# Antibody Fv substitutions against the BamA POTRA domain

The target is a POTRA domain of outer membrane protein assembly factor BamA from Neisseria meningitidis serogroup B.

Target (residues unprefixed): PTIGSLNITGAKMLQNDAIKKNLESFGLAQSQYFNQATLNQAVAGLKEEYLGRGKLNIQITPKVTKLARNRVDIDITIDEG

Starting Fv (heavy chain H: and light chain L:, each numbered sequentially): VH: QVQLVQSGAEVKKPGSSVKVSCKASGGSLRRYSISWVRQAPGQGLEWMGWIHLLFSHINYAQKFQGRVIITADESSNTAYMELNSLKSEDTAVYYCAKSDAGVFDPDDDSDNWGFDIWGQGTMVTVSS VL: DIVLTQTPLSLPVSLGDQASISCRSSQSVVFSDGKSYLHWYLQKPGQSPKLLIYKASNRASGVPDRFSGSGSGTDFTLKISRVEAEDLGVYFCSQYTYAPQITFGAGTKLELK

A model of the two together, with the target as the first chain:
């Protein structure tokens, strides 16, 4: 499937738009093929960044929603604690 | 400022492998994407792949998929590129180069995504 | 892959001339933020490439203002208003929009007549 959209919400220490821009550079962007491994790596890396900044209770919840025409939307919800 | 220093020139036989190192100084390798780019004598530049340690994210150009292995060692602040099954057409200068793609520092204004720092290059000669 | 086609491949000049180099992309290099991630590098003889222009039109630190970049989407131009001896070498355009689609043009050699 291809990616319809990537949406980031809940970031306060980091900016939602900055997170989106960085993850899109790895291929989690509109019109790119969706790769679950890439999403998993993105979530793990983002969690590690928050842990390094002292956010020990960080929770990052990805949600992939199937759309028409073999597309997916990706919503990443960040709870910094 | 960040500097990238590469390992020395190598002469290899066809069918063997080469592993080129790229040591960063003046900054942590973890915060950057490191790409490998090669240039055959008298030819243009060819992107081979990249690594970003923080995201454990590695991508290879399709041409090199299956022959190139890109790794990094955070403790030594060094990235590596290994190219296997060498052929004479792999004779080239191999560069490492950094970009700021994937940097999460909200105070950092460097978002150009170009390769702003390059290593000095490592000549790899493949001959019988 | 996104193919970048540079013209000309060789550009003979006299010092003081204006120079213009074209880079055409096989598909748009506009990223999701609306900016064109097309970059220019200069490789002087015996040296590593050096970033000259990033995101179509922004000069990298230390680059003289006689260098300018323009264009968007698929058609891009690098101009040098007055060529100096230190400008001689090979110019590459590159796009870095999304991994793994990082590509370079074939290069344009700026050389003396």
């Amino acid at each position: 499937p291809t990616i319809g959209s990537l949406n980031i919400t809940g970031a306060k220490m980091l900016q939602n738009d900055a997170i989106k821009k960085n993850l899109e550079s790895f291929g989690l962007a509109q019109s790119q093929y969706f790769n679950q491994a890439t999403l998993n790596q993105a979530v793990a890396g983002l969690k590690e960044e928050y842990l390094g900044r002292g956010k020990l209770n960080i929770q990052i919840t990805p949600k992939v929603t199937k759309l028409a025409r073999n597309r997916v939307d990706i919503d990443i919800t960040i709870d910094e604690g | 400022q960040v500097q990238l220093v590469q390992s020395g020139a190598e002469v290899k036989k066809p069918g063997s492998s080469v592993k080129v190192s790229c040591k960063a100084s003046g900054g942590s390798l973890r915060r950057y994407s490191i790409s490998w780019v090669r240039q055959a004598p008298g030819q243009g530049l060819e992107w081979m792949g990249w690594i970003h340690l923080l995201f454990s994210h590695i991508n290879y150009a399709q041409k090199f998929q299956g022959r190139v292995i890109i790794t990094a060692d955070e403790s030594s602040n060094t990235a590596y590129m290994e190219l296997n099954s060498l052929k004479s057409e792999d004779t080239a200068v191999y560069y490492c180069a950094k970009s700021d793609a994937g940097v999460f520092d909200p105070d950092d204004d460097s978002d150009n995504w170009g390769f702003d720092i390059w290593g000095q290059g490592t000549m790899v000669t493949v001959s019988s | 892959d996104i193919v970048l086609t540079q013209t000309p491949l060789s550009l003979p000049v006299s010092l003081g001339d204006q120079a213009s180099i074209s880079c055409r992309s096989s598909q748009s290099v506009v990223f999701s933020d609306g900016k064109s991630y097309l970059h220019w590098y200069l490789q002087k003889p015996g040296q590593s490439p050096k970033l000259l222009i990033y995101k179509a039109s922004n000069r990298a630190s230390g680059v003289p203002d006689r260098f300018s970049g323009s264009g968007s989407g698929t058609d891009f131009t690098l101009k040098i208003s007055r060529v100096e001896a230190e400008d001689l070498g090979v110019y590459f355009c590159s796009q870095y929009t999304y991994a793994p689609q990082i590509t370079f043009g074939a290069g344009t050699k700026l050389e003396l007549k």

All structures and outcomes here are computed; none comes from an experiment.

## CDR-H3 and its flanking loops

The first candidate combines R to N at position H:30, F to Y at H:104 and S to N at L:32. H:R30 forms a salt bridge with E48, and L:S32 hydrogen-bonds to E24. H:F104 rests against L14, I19, N22, L46 and E49, with a backbone hydrogen bond to R53. The candidate ranks worse than the starting baseline and has no reliable placement. Losing the salt bridge or adding a hydroxyl to a partly greasy site could be responsible.

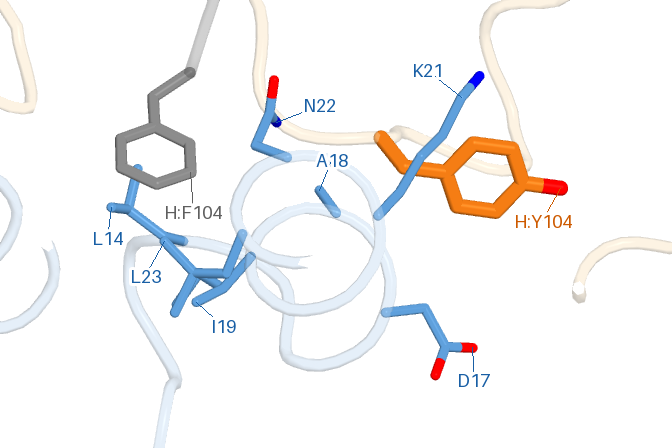
F to Y at H:104, overlaid on the baseline pose near L14, I19 and N22, with the old side chain gray, the new one orange and target residues blue. These views use one predicted model apiece and draw its polar contacts as dashes; the text counts only contacts that most of the models share.

P to A at position H:106 replaces a proline that grazes R53. The substitution is predicted to be harmless but brings no gain and is not kept. The alanine makes no lasting contact, while R53 trades its hydrogen bond with H:F104 for a salt bridge with H:D105, perhaps an even exchange.

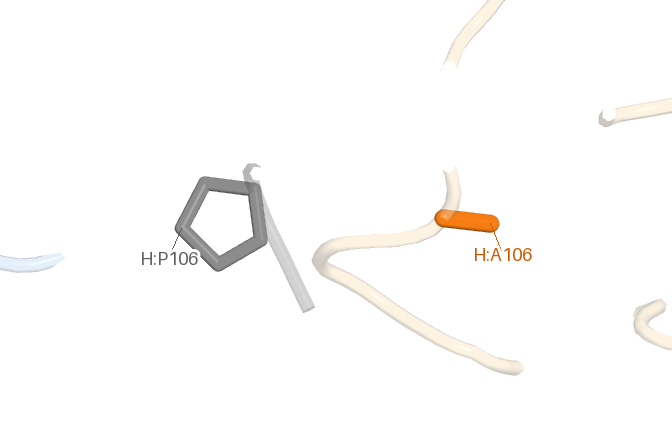
P to A at H:106, with the baseline overlaid on the new pose and no target residue near enough to draw.

## CDR-H1, CDR-H2 and the facing helices

The next candidate carries F to Y at position H:55, D to G at H:100 and Y to N at L:98. H:F55 lies against F26, A42 and G45, H:D100 has no persistent partner, and L:Y98 covers E24 and A29. The set is computed to be unfavorable, and its pose is uncertain. A hydroxyl may suit the nonpolar patch poorly, though the other substitutions could matter as much.

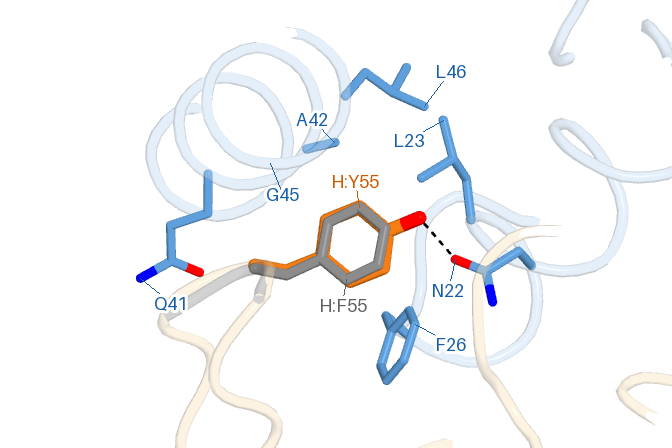
F to Y at H:55, beside F26, A42, G45 and L46.

R to F at position H:31 comes with S to G at H:56 and Y to L at L:37. H:R31 sits near the like-charged R53, H:S56 has a backbone hydrogen bond to Q41, and L:Y37 brushes K21. By the model, this candidate is less likely to bind. No dependable pose emerges, and any relief of charge repulsion is apparently outweighed.

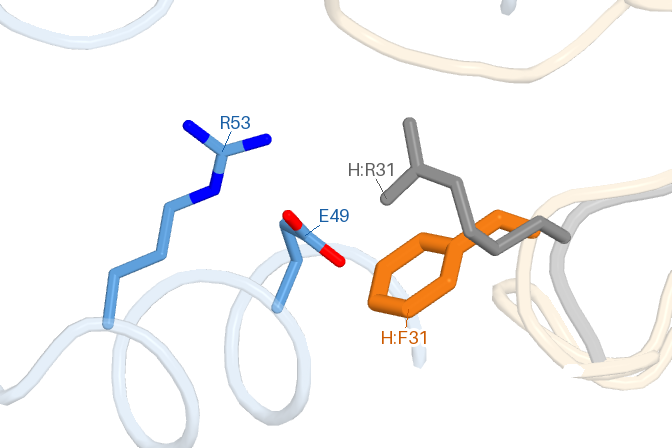
R to F at H:31, near E49 and R53.

## CDR-L3 at the helix end

A to G at position L:99 alters a residue whose backbone hydrogen-bonds to that of S25. This candidate ranks better and becomes the baseline. Glycine preserves the bond, while H:V103 loses its backbone bond to N22. The contacts do not explain the gain, though glycine's flexibility may ease the loop's fit.

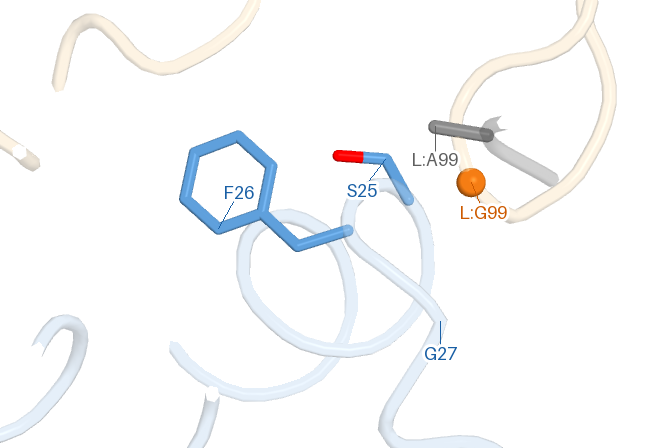
A to G at L:99, beside S25, F26 and G27.

Another candidate joins L to I at position H:29, Y to R at L:98 and G to S at L:99. H:L29 has no regular target contact, L:Y98 now lies across E24, A29 and Q32, and L:G99 bonds to S25. The combination is predicted to destabilize the complex. H:I29 stays unengaged, L:R98 only skims Q30, S31 and Q32, and L:S99 exchanges the S25 bond for contact with F26. L:F31 also leaves S25, suggesting a looser hold on the helix end.

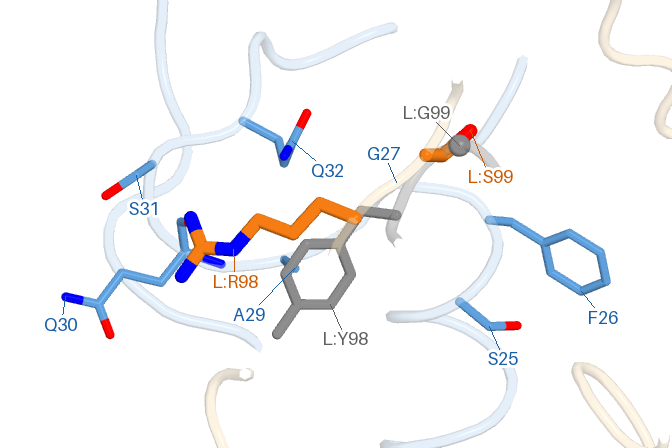
Y to R at L:98 and G to S at L:99, near S25, F26, A29 and Q32.

## Aromatic contacts of both chains

F to D at position H:55 is combined with P to F at H:106 and Y to W at L:98. The original residues respectively cover F26, A42 and G45, lightly touch M13 and Q15, and meet E24, A29 and Q32. This candidate ranks far worse, with no trustworthy pose. Burying a carboxylate in the nonpolar patch is a plausible cost, but it is not tested alone.

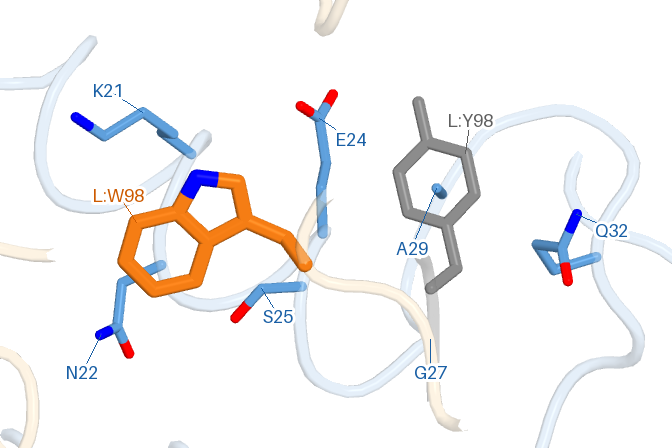
Y to W at L:98, overlaid on the baseline pose near E24, A29 and Q32.

Within CDR-H3, a candidate makes G to N at position H:102, V to L at H:103 and F to Y at H:104. H:G102 has a backbone hydrogen bond to N22, H:V103 grazes that residue, and H:F104 nestles among L14, I19, N22, L46 and E49. The result is computed to be strongly unfavorable. The model cannot place the Fv with confidence, possibly because the enlarged side chains crowd a close-fitting loop.

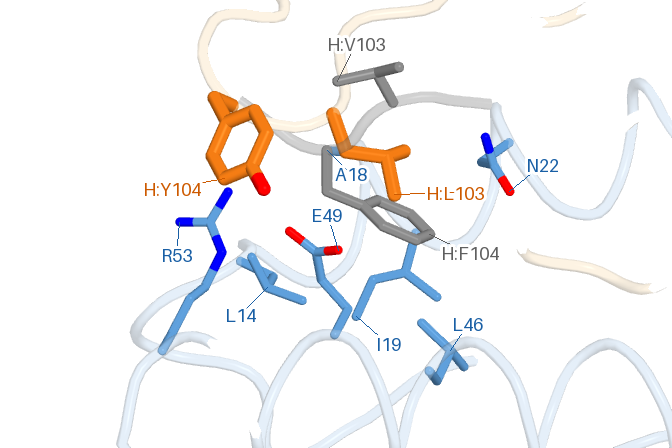
V to L at H:103 and F to Y at H:104, overlaid on the baseline pose near L14, I19, N22 and L46.

F to L at position H:55 accompanies Y to E at L:37 and Y to Q at L:96. H:F55 occupies the F26 patch, L:Y37 now hydrogen-bonds to K21, and L:Y96 leans on S25. The model finds this candidate much less likely to bind and gives no firm pose. Removing these rings together probably sacrifices too much packing.

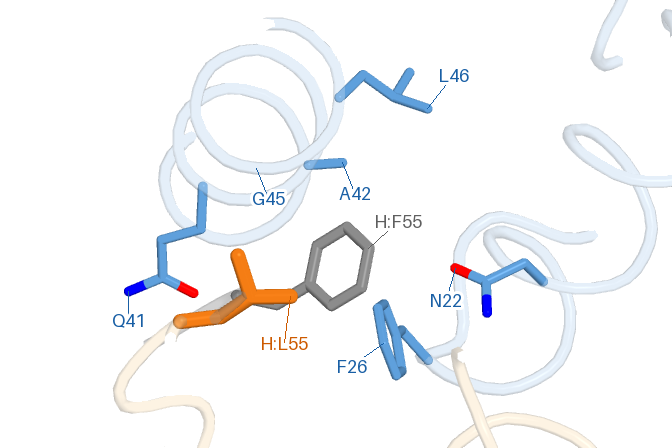
F to L at H:55, overlaid on the baseline pose near F26, A42 and G45.

## The light chain around K21 to S25

T to K at position L:97 changes a residue in marginal contact with S25. The ranking is about the same, and the baseline stands. Lysine finds no steady partner, so this side chain probably contributes little.

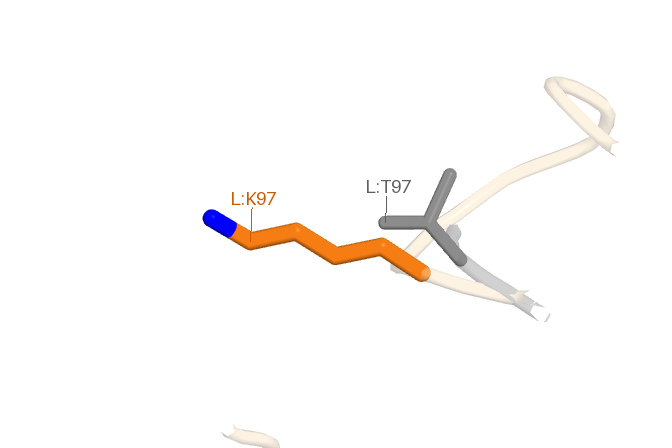
T to K at L:97, with no target residue within drawing range.

Y to R at position L:98, now on its own, replaces the ring lying on E24, A29 and Q32. It is predicted to be very harmful. The pose becomes uncertain, suggesting that potential charge pairing with E24 cannot replace the ring's packing in this setting.

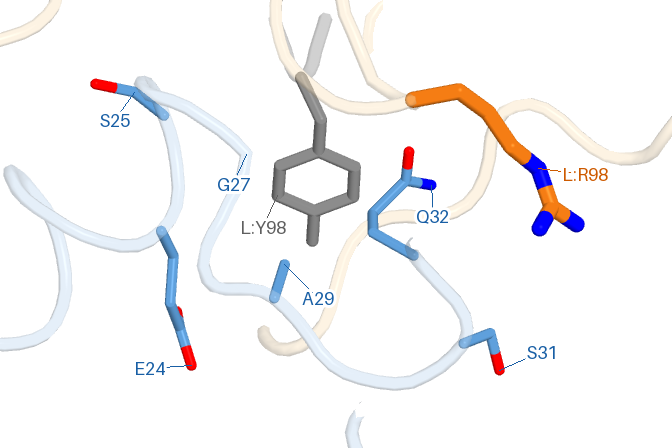
Y to R at L:98, near E24, A29 and Q32.

D to E at position L:33 lengthens a side chain that rests against K21 and forms a salt bridge with it. The candidate ranks far below the baseline and lacks a credible pose. Since the charge is unchanged, aspartate's shorter reach or its influence on loop shape may be what matters.

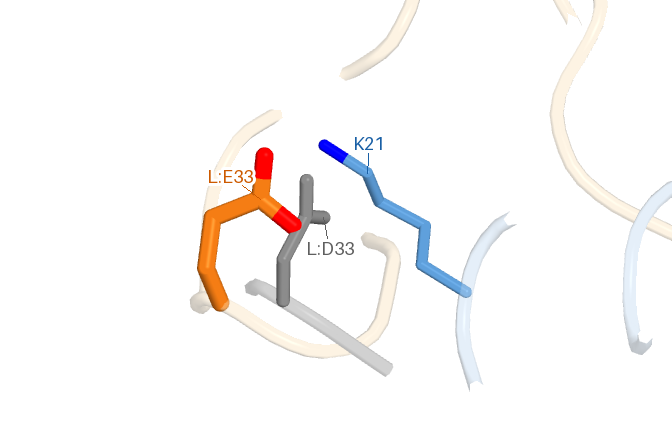
D to E at L:33, beside K21.

Y to E at position L:98 puts an acid in place of the ring contacting E24, A29 and Q32. It is predicted to destabilize the complex severely. No reliable pose remains; lost packing and repulsion from E24 may both contribute.

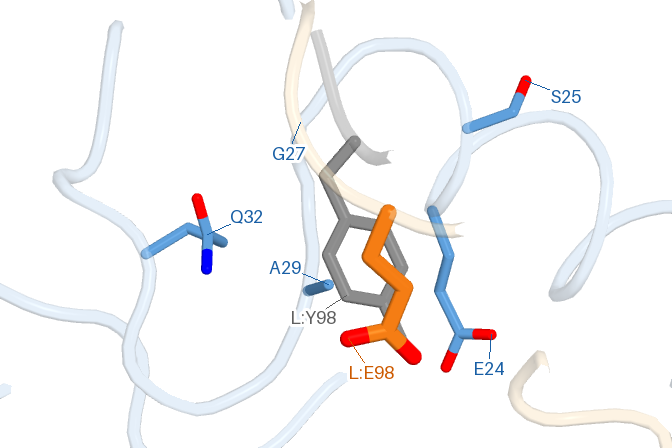
Y to E at L:98, overlaid on the baseline pose near E24, A29 and Q32.

S to T at position L:36 is combined with Y to N at L:96 and Y to K at L:98. L:S36 has no stable contact, L:Y96 touches S25, and L:Y98 covers E24, A29 and Q32. The set is computed to be favorable and becomes the baseline.

The pose shifts. L:N96 makes a backbone hydrogen bond to K21, while L:T36 and L:K98 have no lasting partners. H:W50 gains contact with S25, L:F31 moves from S25 to K20, and L:D33 meets D17. The L:S32 bond to E24 and the L:D33 salt bridge disappear. This rearrangement may make the ring at L:98 dispensable, but no individual substitution can be credited.

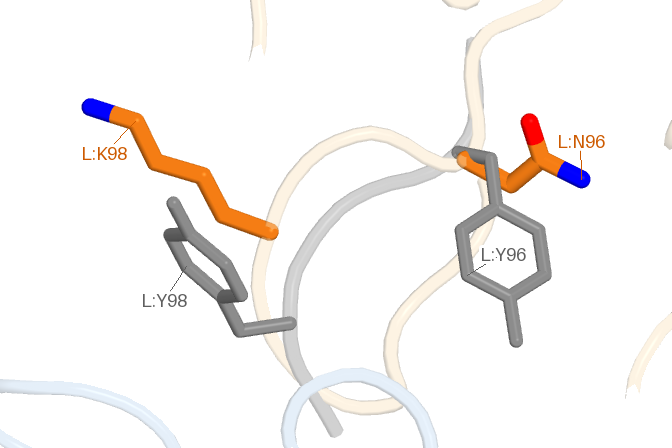
Y to N at L:96 and Y to K at L:98, with the previous baseline overlaid on the new pose and no target residue near enough to draw.

## CDR-H2 between F26 and E49

L to K at position H:54 comes with H to F at H:57 and D to Q at H:105. H:L54 contacts G45 and E48, H:H57 lies on F26 and hydrogen-bonds to its backbone, and H:D105 grazes R53. The candidate is predicted to stabilize the complex and is adopted.

H:K54 keeps the packing and forms a salt bridge with E49, while H:R31 loses the one it had in the baseline. H:F57 stays on F26 without the hydrogen bond, and H:Q105 still just reaches R53. Lysine plausibly suits the acidic helix face and phenylalanine the aromatic neighbor, although their effects are not separated.

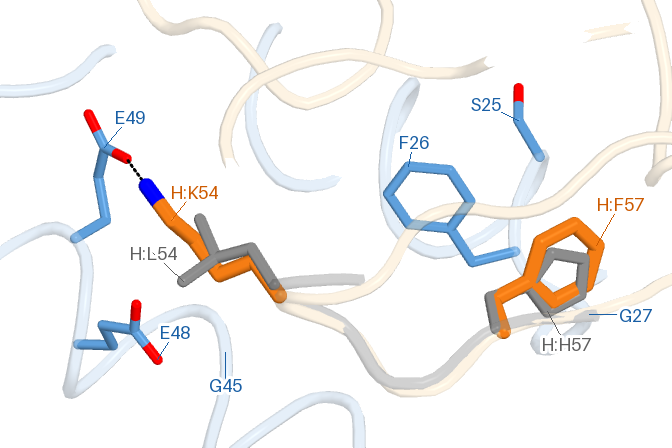
L to K at H:54 and H to F at H:57, near F26, G45, E48 and E49.

## The complete interface

The best design carries H:K54, H:F57, H:Q105, L:T36, L:N96, L:K98 and L:G99. It ranks far better than the start, and its predicted interface is confident.

Final Fv: VH: QVQLVQSGAEVKKPGSSVKVSCKASGGSLRRYSISWVRQAPGQGLEWMGWIHLKFSFINYAQKFQGRVIITADESSNTAYMELNSLKSEDTAVYYCAKSDAGVFQPDDDSDNWGFDIWGQGTMVTVSS VL: DIVLTQTPLSLPVSLGDQASISCRSSQSVVFSDGKTYLHWYLQKPGQSPKLLIYKASNRASGVPDRFSGSGSGTDFTLKISRVEAEDLGVYFCSQNTKGPQITFGAGTKLELK

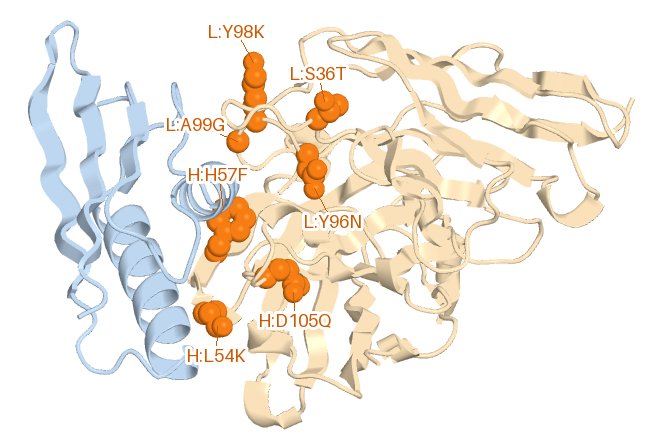
The final complex, with the target pale blue, the Fv pale orange and the substituted side chains as orange spheres.

The predictions favor an aromatic cluster around F26, supplied by H:W50, H:H52, H:F55 and H:F57, together with H:F104 against L14, A18, I19 and N22. Positive side chains at H:30 and H:54 complement E48 and E49. Along the K20 to S25 stretch, H:W113, L:F31 and L:Y37 provide ring packing, while H:G102, L:N96 and L:T97 make backbone hydrogen bonds. Glycine at L:99 is the only substitution predicted to help on its own.

The predictions argue against lengthening L:D33, or replacing L:Y98 with arginine or glutamate alone; that ring is lost profitably only alongside other light-chain substitutions and a shifted pose. Replacing H:F55 or H:F104 also looks risky, although that evidence comes entirely from combined substitutions.